Designing a minibinder against a MazG-like family protein

A phenylalanine stands out among the leucines, alanines and charged side chains on one helical face of the MazG-like family protein from a Syntrophomonadaceae bacterium. That face is the site for a 70-residue minibinder. All structures and binding effects here are computed, not measured, and may be mistaken.

Target: MNKSNNDVFAANLRVSEALKAELVEALSDLFKATLKNDHTKTCDSLATIITITYILGRKMGIDFTTLDYLANQKLQAGIMESDEEDQWFDDMRYLMLYLDNRKRG

Starting binder: MSSSSFSKSFSFKDLFSLLEAITDGKSPKVQKIIRDFVKKYKEQGTVTAQEVADFLDDVKDAMLEAAEKL

In silico complex, binder last:
Amino acid sequence: MNKSNNDVFAANLRVSEALKAELVEALSDLFKATLKNDHTKTCDSLATIITITYILGRKMGIDFTTLDYLANQKLQAGIMESDEEDQWFDDMRYLMLYLDNRKRG
Amino acid sequence: MSSSSFSKSFSFKDLFSLLEAITDGKSPKVQKIIRDFVKKYKEQGTVTAQEVADFLDDVKDAMLEAAEKL
């Protein structure tokens, strides 16, 4: 009558594995794009990585808001462990502010 | 320096650990590709960004091949 639970489970597993392979491909594309100084492809690869990461998290039972919260905690820890002269310090602080604003908006 | 929950430097050990977690270590072909690249890196002491991109393409192809069999 309807699909069995095993059929649905197998289909979901197959989609999840394909998304993982696409994540690896986007990483490869990022390395290639930065070698060529191709700004458009660099942006596309980064956006793809972000999108796939959120969708994979969701398929694994991790809410988008939980993932954002954990990313903010990692940024806070990184900022606390950084010297203000580190090149990452301002980047981490600006990203944390951006994510905070996104939650409000 | 002190340990950190957010690393300021990325090592190839982190990349290999990520790939292992993503694949669950279930594809013998993916595992062989990773092992061969780790051996190459240890022998050379460094790898180029092009070599990393080629390695990631090989891993992606092997992952897609394995996923077709699920």

The binder initially lays its third helix along the site, from Ala49 beside target Leu35, through Leu56 against target Phe31, to Ala67 at target Glu17. Its first helix and N-terminal loop add contacts. Edits always refer to the binder, and each design is compared with the working design, the best so far.

Design 1. It seems that S4D/A49W, placed in the starting binder, is unfavorable to predicted binding. Binder Ser4, in the N-terminal loop, only grazes target Glu81, while Ala49 rests on target Leu35. The variant has no reliable placement. Aspartate may repel the glutamate, or tryptophan may be too bulky beside the leucine. Neither edit is kept.

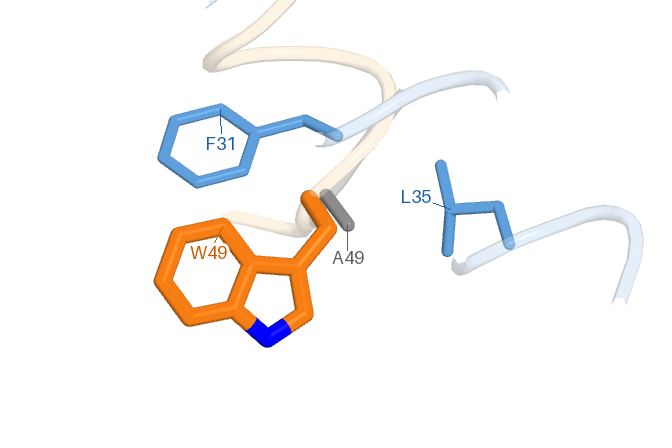
A49W beside target Phe31 and Leu35, with the old side chain gray, the new one orange and target residues blue. Only one of the repeated predictions is pictured each time, with dashes for its possible hydrogen bonds; the discussion ignores those that don't recur across predictions.

Design 2. Once K8Q/D57N is made, the modelled interaction is undermined. Binder Lys8 forms a salt bridge with target Asp86, and Asp57, on the third helix, hydrogen-bonds to target Ser28 and pairs with target Lys32. Amides can hydrogen-bond but cannot replace those charges, which may be why the variant docks uncertainly. Both edits are dropped.

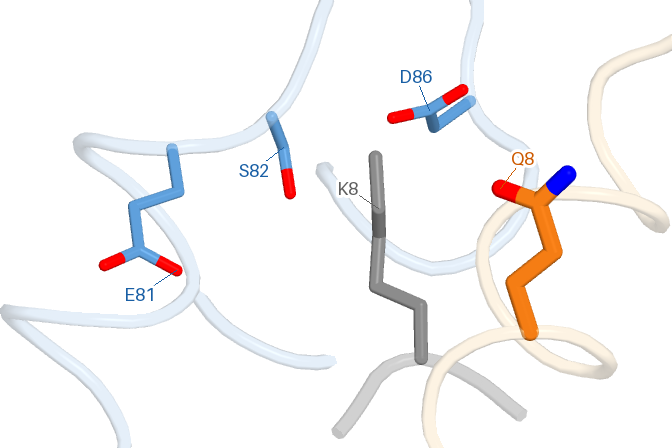
K8Q, laid onto the earlier pose, near target Glu81, Ser82 and Asp86.

Design 3. If I22L/A49I is engineered into this binder, the target is expected to find it a tighter partner. On the first helix, Leu22 retains the packing and backbone hydrogen bond with target Lys20 and also reaches target Leu23. Ile49 touches target Phe31 as well as Leu35. The wider hydrophobic coverage plausibly outweighs the loss of the binder's Lys8 salt bridge and of Gln50's packing against target Leu35. This becomes the working design.

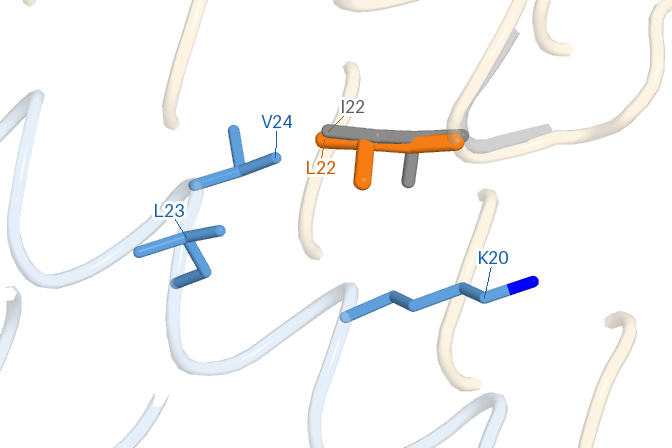
I22L beside target Lys20, Leu23 and Val24.

Design 4. Upon L56D/D57E, the complex is predicted to form far less readily. Binder Leu56 sits at the center of the interface, against target Val24, Leu27, Ser28 and Phe31. Aspartate would bury a charge in that largely nonpolar patch, a likely reason that no convincing complex emerges. The longer Glu57 might also fit target Ser28 and Lys32 poorly. The working design stands.

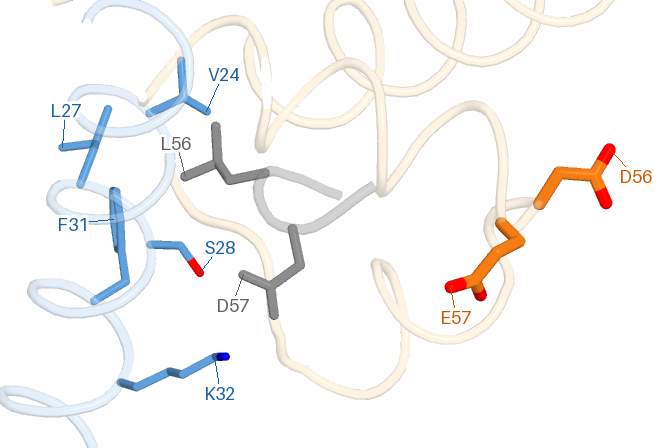
L56D/D57E, laid onto the earlier pose, with target Val24, Leu27, Ser28, Phe31 and Lys32.

Design 5. The S4I/K60R variant is predicted to bind the target worse. Binder Ser4 has little contact to lose, and Lys60 lies against target Ala21, Val24 and Glu25. Arginine preserves the positive charge, and the old contacts do not explain why the pose becomes uncertain. The pair is set aside.

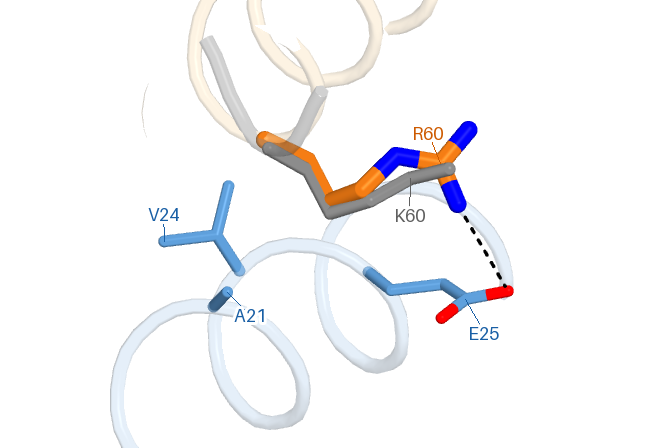
K60R near target Ala21, Val24 and Glu25.

Design 6. For L56D/A67G, the model expects binding to fall sharply. Aspartate again replaces the binder's central leucine, while glycine removes the methyl group touching target Glu17 and may loosen the helix. No dependable pose is found. The repeat casts suspicion on Asp56, though it is never tested alone. Neither edit is retained.

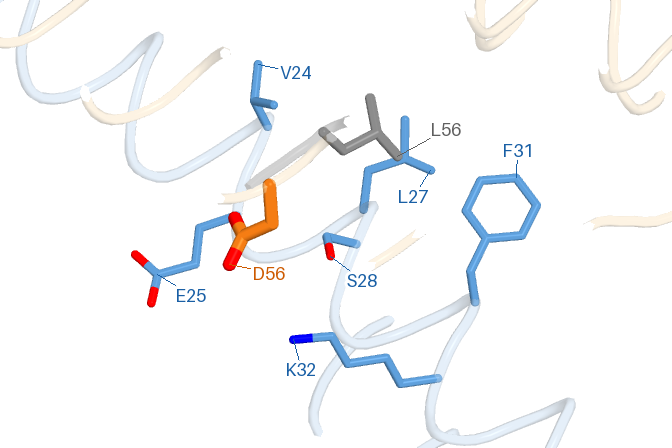
L56D among target Val24, Glu25, Leu27, Ser28, Phe31 and Lys32.

Design 7. It seems that S2D/L64K, placed in the working design, is unfavorable to computed binding. Binder Ser2 has no lasting contact, while Leu64 covers target Ala18 and Ala21. Lysine could in principle reach target Glu22 or Glu25, but the variant cannot be placed well enough to show any gain in return for the leucine. It is discarded.

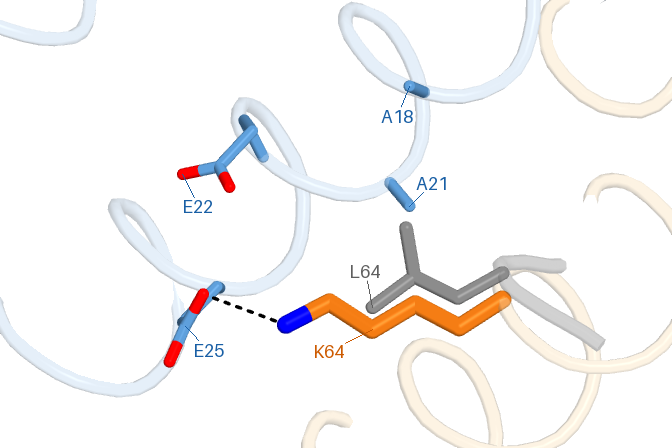
L64K near target Ala18, Ala21, Glu22 and Glu25.

Design 8. Once I49A/Q50M/D57E/M63Q is made, the predicted interaction is severely undermined. On the binder's third helix, the edits shrink the side chain covering target Phe31 and Leu35, replace a marginal glutamine, lengthen the acid facing target Lys32, and put an amide where Met63 meets target Lys20, Ala21 and Val24. Lost hydrophobic surface is a reasonable suspect, but the docking is unresolved and no single edit can be blamed. None is kept.

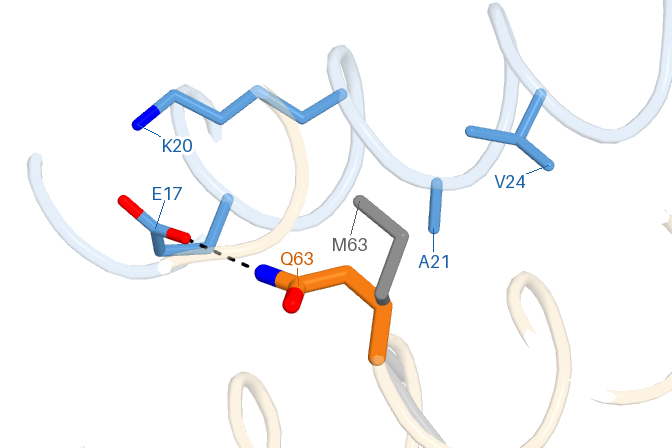
M63Q beside target Glu17, Lys20, Ala21 and Val24.

Design 9. If S2P/R35D/L64R/A67I is engineered into the binder, the target is expected to find it a much tighter partner. Arg64 trades packing on the target's alanines for salt bridges with its Glu22 and Glu25. Ile67 extends the contact at target Glu17 to Arg14 and Ala18, with a backbone hydrogen bond to Arg14. Binder Lys60 leaves target Ala21 and pairs with Glu25, and binder Lys8 recovers its salt bridge. Pro2 and Asp35 make no persistent contact, so the third-helix edits are the likelier contributors. The contrast with design 7 may reflect arginine's broader hydrogen bonding or the accompanying edits. All four enter the working design.

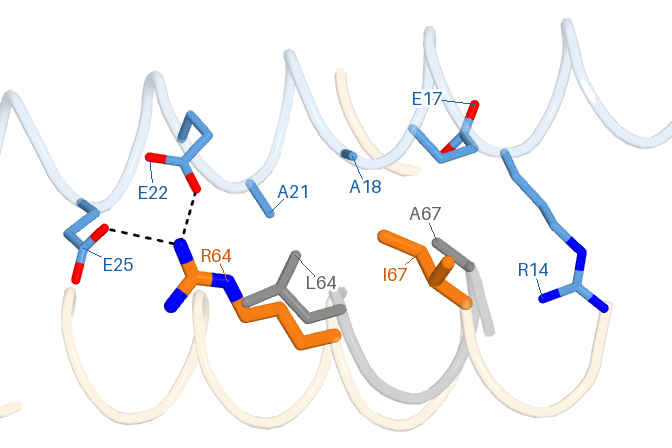
A67I/L64R with target Arg14, Glu17, Ala18, Ala21, Glu22 and Glu25.

Design 10. Upon L56E/V59I, the modelled complex forms far less readily. Glutamate brings a charge to the patch around target Leu27 and Phe31, while Ile59 adds bulk where valine meets target Val24. The binder finds no settled position. As with aspartate, the cost of burying an acid at 56 is the likeliest explanation. Both edits are rejected.

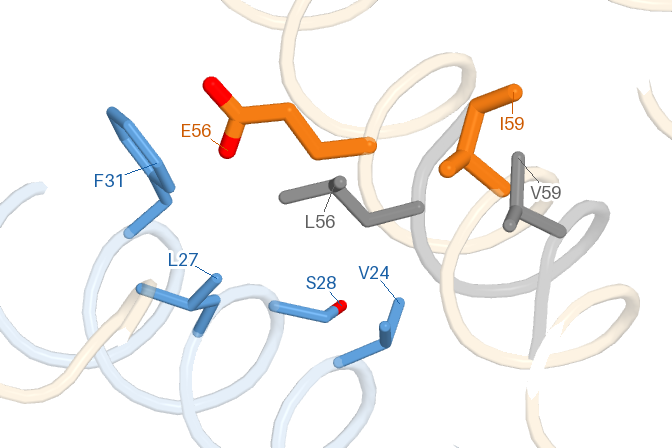
L56E/V59I, laid onto the earlier pose, with target Val24, Leu27, Ser28 and Phe31.

Design 11. The D24N/V52L variant is predicted to bind worse. Binder position 24, in a loop, stays clear of the target, and Leu52 contacts target Phe31 just as valine does. The larger side chain gains no new partner, but the contacts do not explain the decline. The working design is unchanged.

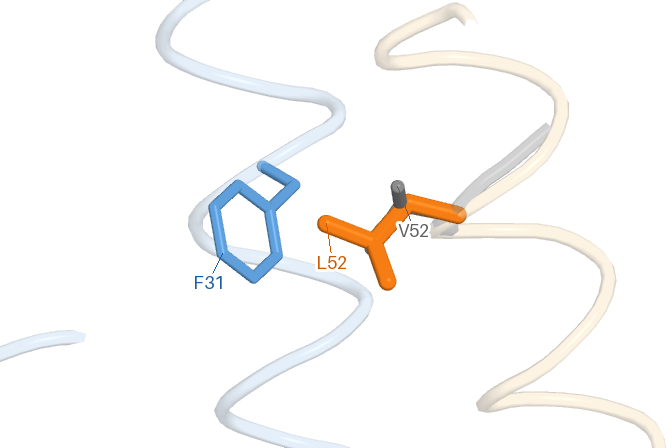
V52L beside target Phe31.

Design 12. For L22Q/A53E, the model expects binding to fall steeply. Binder Leu22 lies along target Lys20, and Ala53 sits against target Lys32 with its backbone hydrogen-bonded to Ser28. Glutamine weakens a nonpolar contact, and glutamate may be too large for so close an approach, despite the nearby lysine. No trustworthy pose is available to decide between these, and neither edit stays.

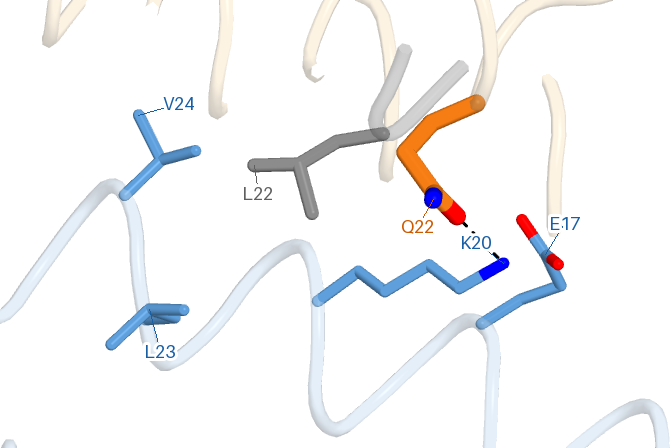
L22Q near target Glu17, Lys20, Leu23 and Val24.

Design 13. It seems that K8M/L18M/L56F/K60Q, placed in the working design, is strongly unfavorable to predicted binding. Met8 loses the contacts with target Asp86 and Trp88, and Gln60 still touches target Val24 and Glu25 but cannot form a salt bridge. Phe56 meets the same residues as leucine, and Met18 merely brushes target Leu27. Binder Arg64 gains contact with target Ala21 as binder Leu19 leaves Val24. Lost charge pairing or crowding by the aromatic ring could be responsible. The set is dropped.

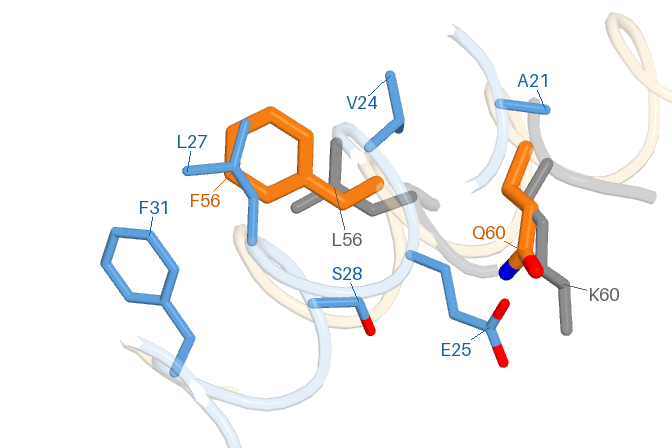
L56F/K60Q with target Ala21, Val24, Glu25, Leu27, Ser28 and Phe31.

Design 14. Once S7D/K8D/K60R/E68K is made, the computed interaction is roughly preserved. Arg60 keeps the salt bridge with target Glu25 while giving up Val24. Asp8 loses target Asp86 and Trp88, Lys68 loses a faint touch on target Arg14, and position 7 remains uninvolved. The binder's Lys8 salt bridge therefore looks dispensable, unless another edit compensates. The edits are not adopted.

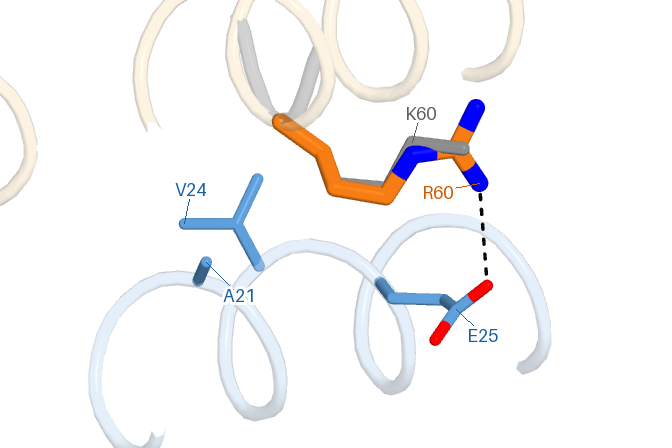
K60R alongside target Ala21, Val24 and Glu25.

Design 15. If F6W/L22Y/V52L/I67V is engineered into the binder, the target is expected to find it a much looser partner. The edits enlarge side chains near target Trp88, Lys20 and Phe31, and trim the one spanning target Arg14, Glu17 and Ala18. The docking becomes doubtful, perhaps through crowding or lost packing. V52L also appears in design 11, which makes it a suspect without isolating it. Nothing carries forward.

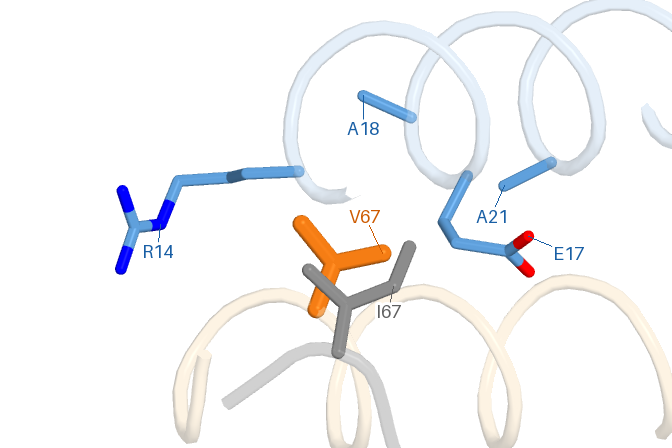
I67V near target Arg14, Glu17, Ala18 and Ala21.

Design 16. Upon K26S/K60R, the complex is predicted to form more readily. Loop position 26 has no stable target contact before or after, and Arg60 again holds target Glu25 while releasing Val24. Binder Phe12 now reaches target Phe31, although the binder's Lys8 salt bridge and the backbone hydrogen bonds from Leu22 and Ile67 disappear. K60R has now accompanied a loss, a tie and a gain, so its effect probably depends on the other residues present. The pair joins the working design.

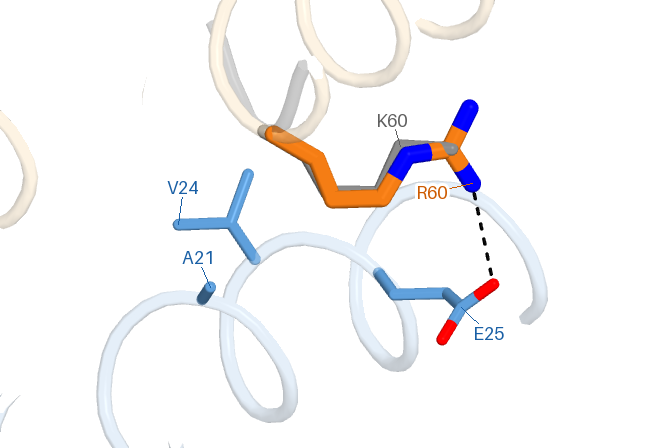
K60R with target Ala21, Val24 and Glu25.

Design 17. The L19E/L22I variant is predicted to bind far worse. On the binder's first helix, Leu19 lightly touches target Val24, and Leu22 rests on target Lys20 and Leu23. No credible pose results. Since isoleucine at 22 is compatible with docking in the starting binder, Glu19 is the stronger suspect, perhaps disturbing the binder's own core. Both edits are discarded.

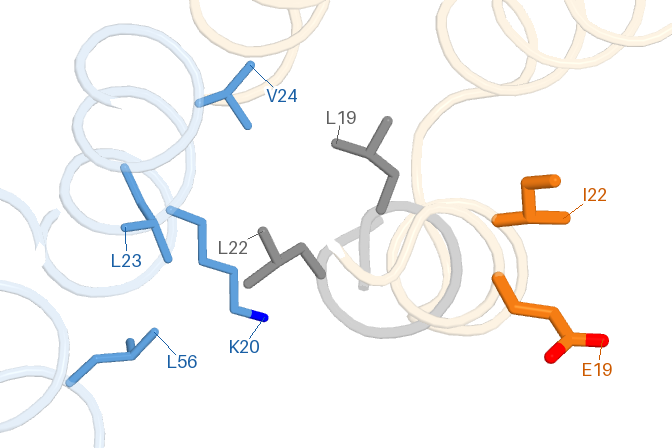
L22I/L19E, laid onto the earlier pose, with target Lys20, Leu23, Val24 and Leu56.

Design 18. For M1N/D24K, the model expects binding to hold. Neither the binder's first residue nor loop position 24 engages the target before or after, consistent with tolerance of even a charge reversal. Binder Phe6 picks up a contact with target Lys74 without evident benefit. The working design stays.

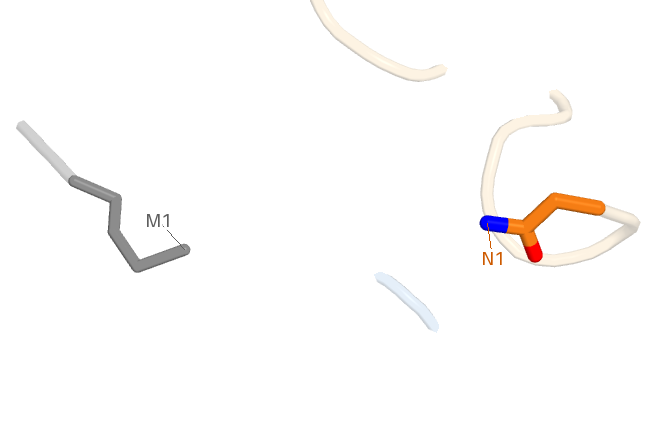
M1N, with the old binder laid onto the new pose and no target residue close enough to draw.

Design 19. It seems that S4I/P28D, placed in the working design, is inconsequential for predicted binding. Binder positions 4, in the N-terminal loop, and 28, in the second helix, lack steady target contacts with either side chain, which probably accounts for the tie. These edits are left out.

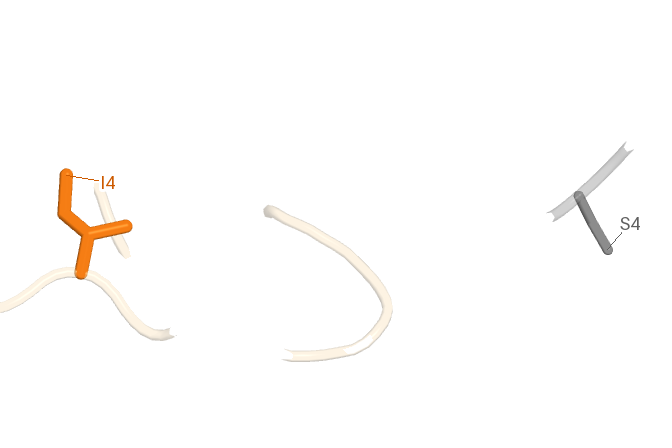
S4I, with the old binder laid onto the new pose and no target residue near enough to show.

The best overall is design 16, which carries S2P/I22L/K26S/R35D/A49I/K60R/L64R/A67I. It has a confidently modelled interface and is predicted to bind far better than the starting binder.

Final binder: MPSSSFSKSFSFKDLFSLLEALTDGSSPKVQKIIDDFVKKYKEQGTVTIQEVADFLDDVRDAMREAIEKL

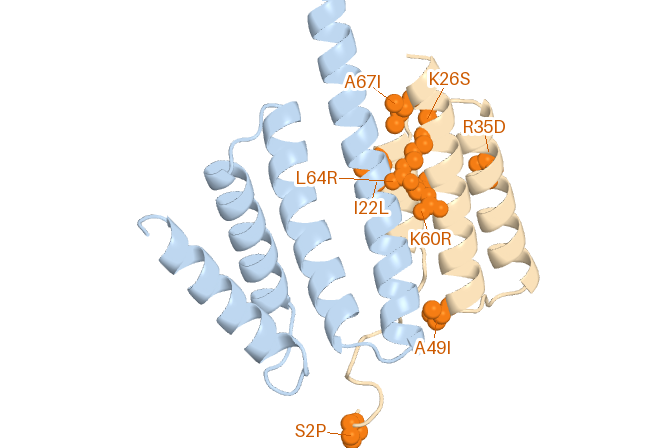
The whole final complex, with the target pale blue, the binder pale orange and side chains that differ from the start as orange spheres.

The predictions favor a helix with a hydrophobic center and matched charges alongside, though every edit is tested in combination. Binder Leu56 covers target Val24, Leu27 and Phe31, supported by Ile49, Val52 and Phe12 around the phenylalanine and by Val59 and Met63 at the valine. Small Ala53 and acidic Asp57 suit target Ser28 and Lys32. Arginines at binder positions 60 and 64 meet target Glu25, with Arg64 also reaching Glu22. Binder Ile67 and Leu70 cover the far end around target Glu17, while Leu22 flanks target Lys20 and Leu23.

Above all, the predictions argue against an acid at binder position 56. Less directly, they disfavor polar replacements at 19, 22 and 63, added bulk at 52, 53 and 56, tryptophan at 49, and changes to Asp57. The binder's N-terminal salt bridge appears optional, and the side chains that carry the modelled interface lie mainly along its third helix.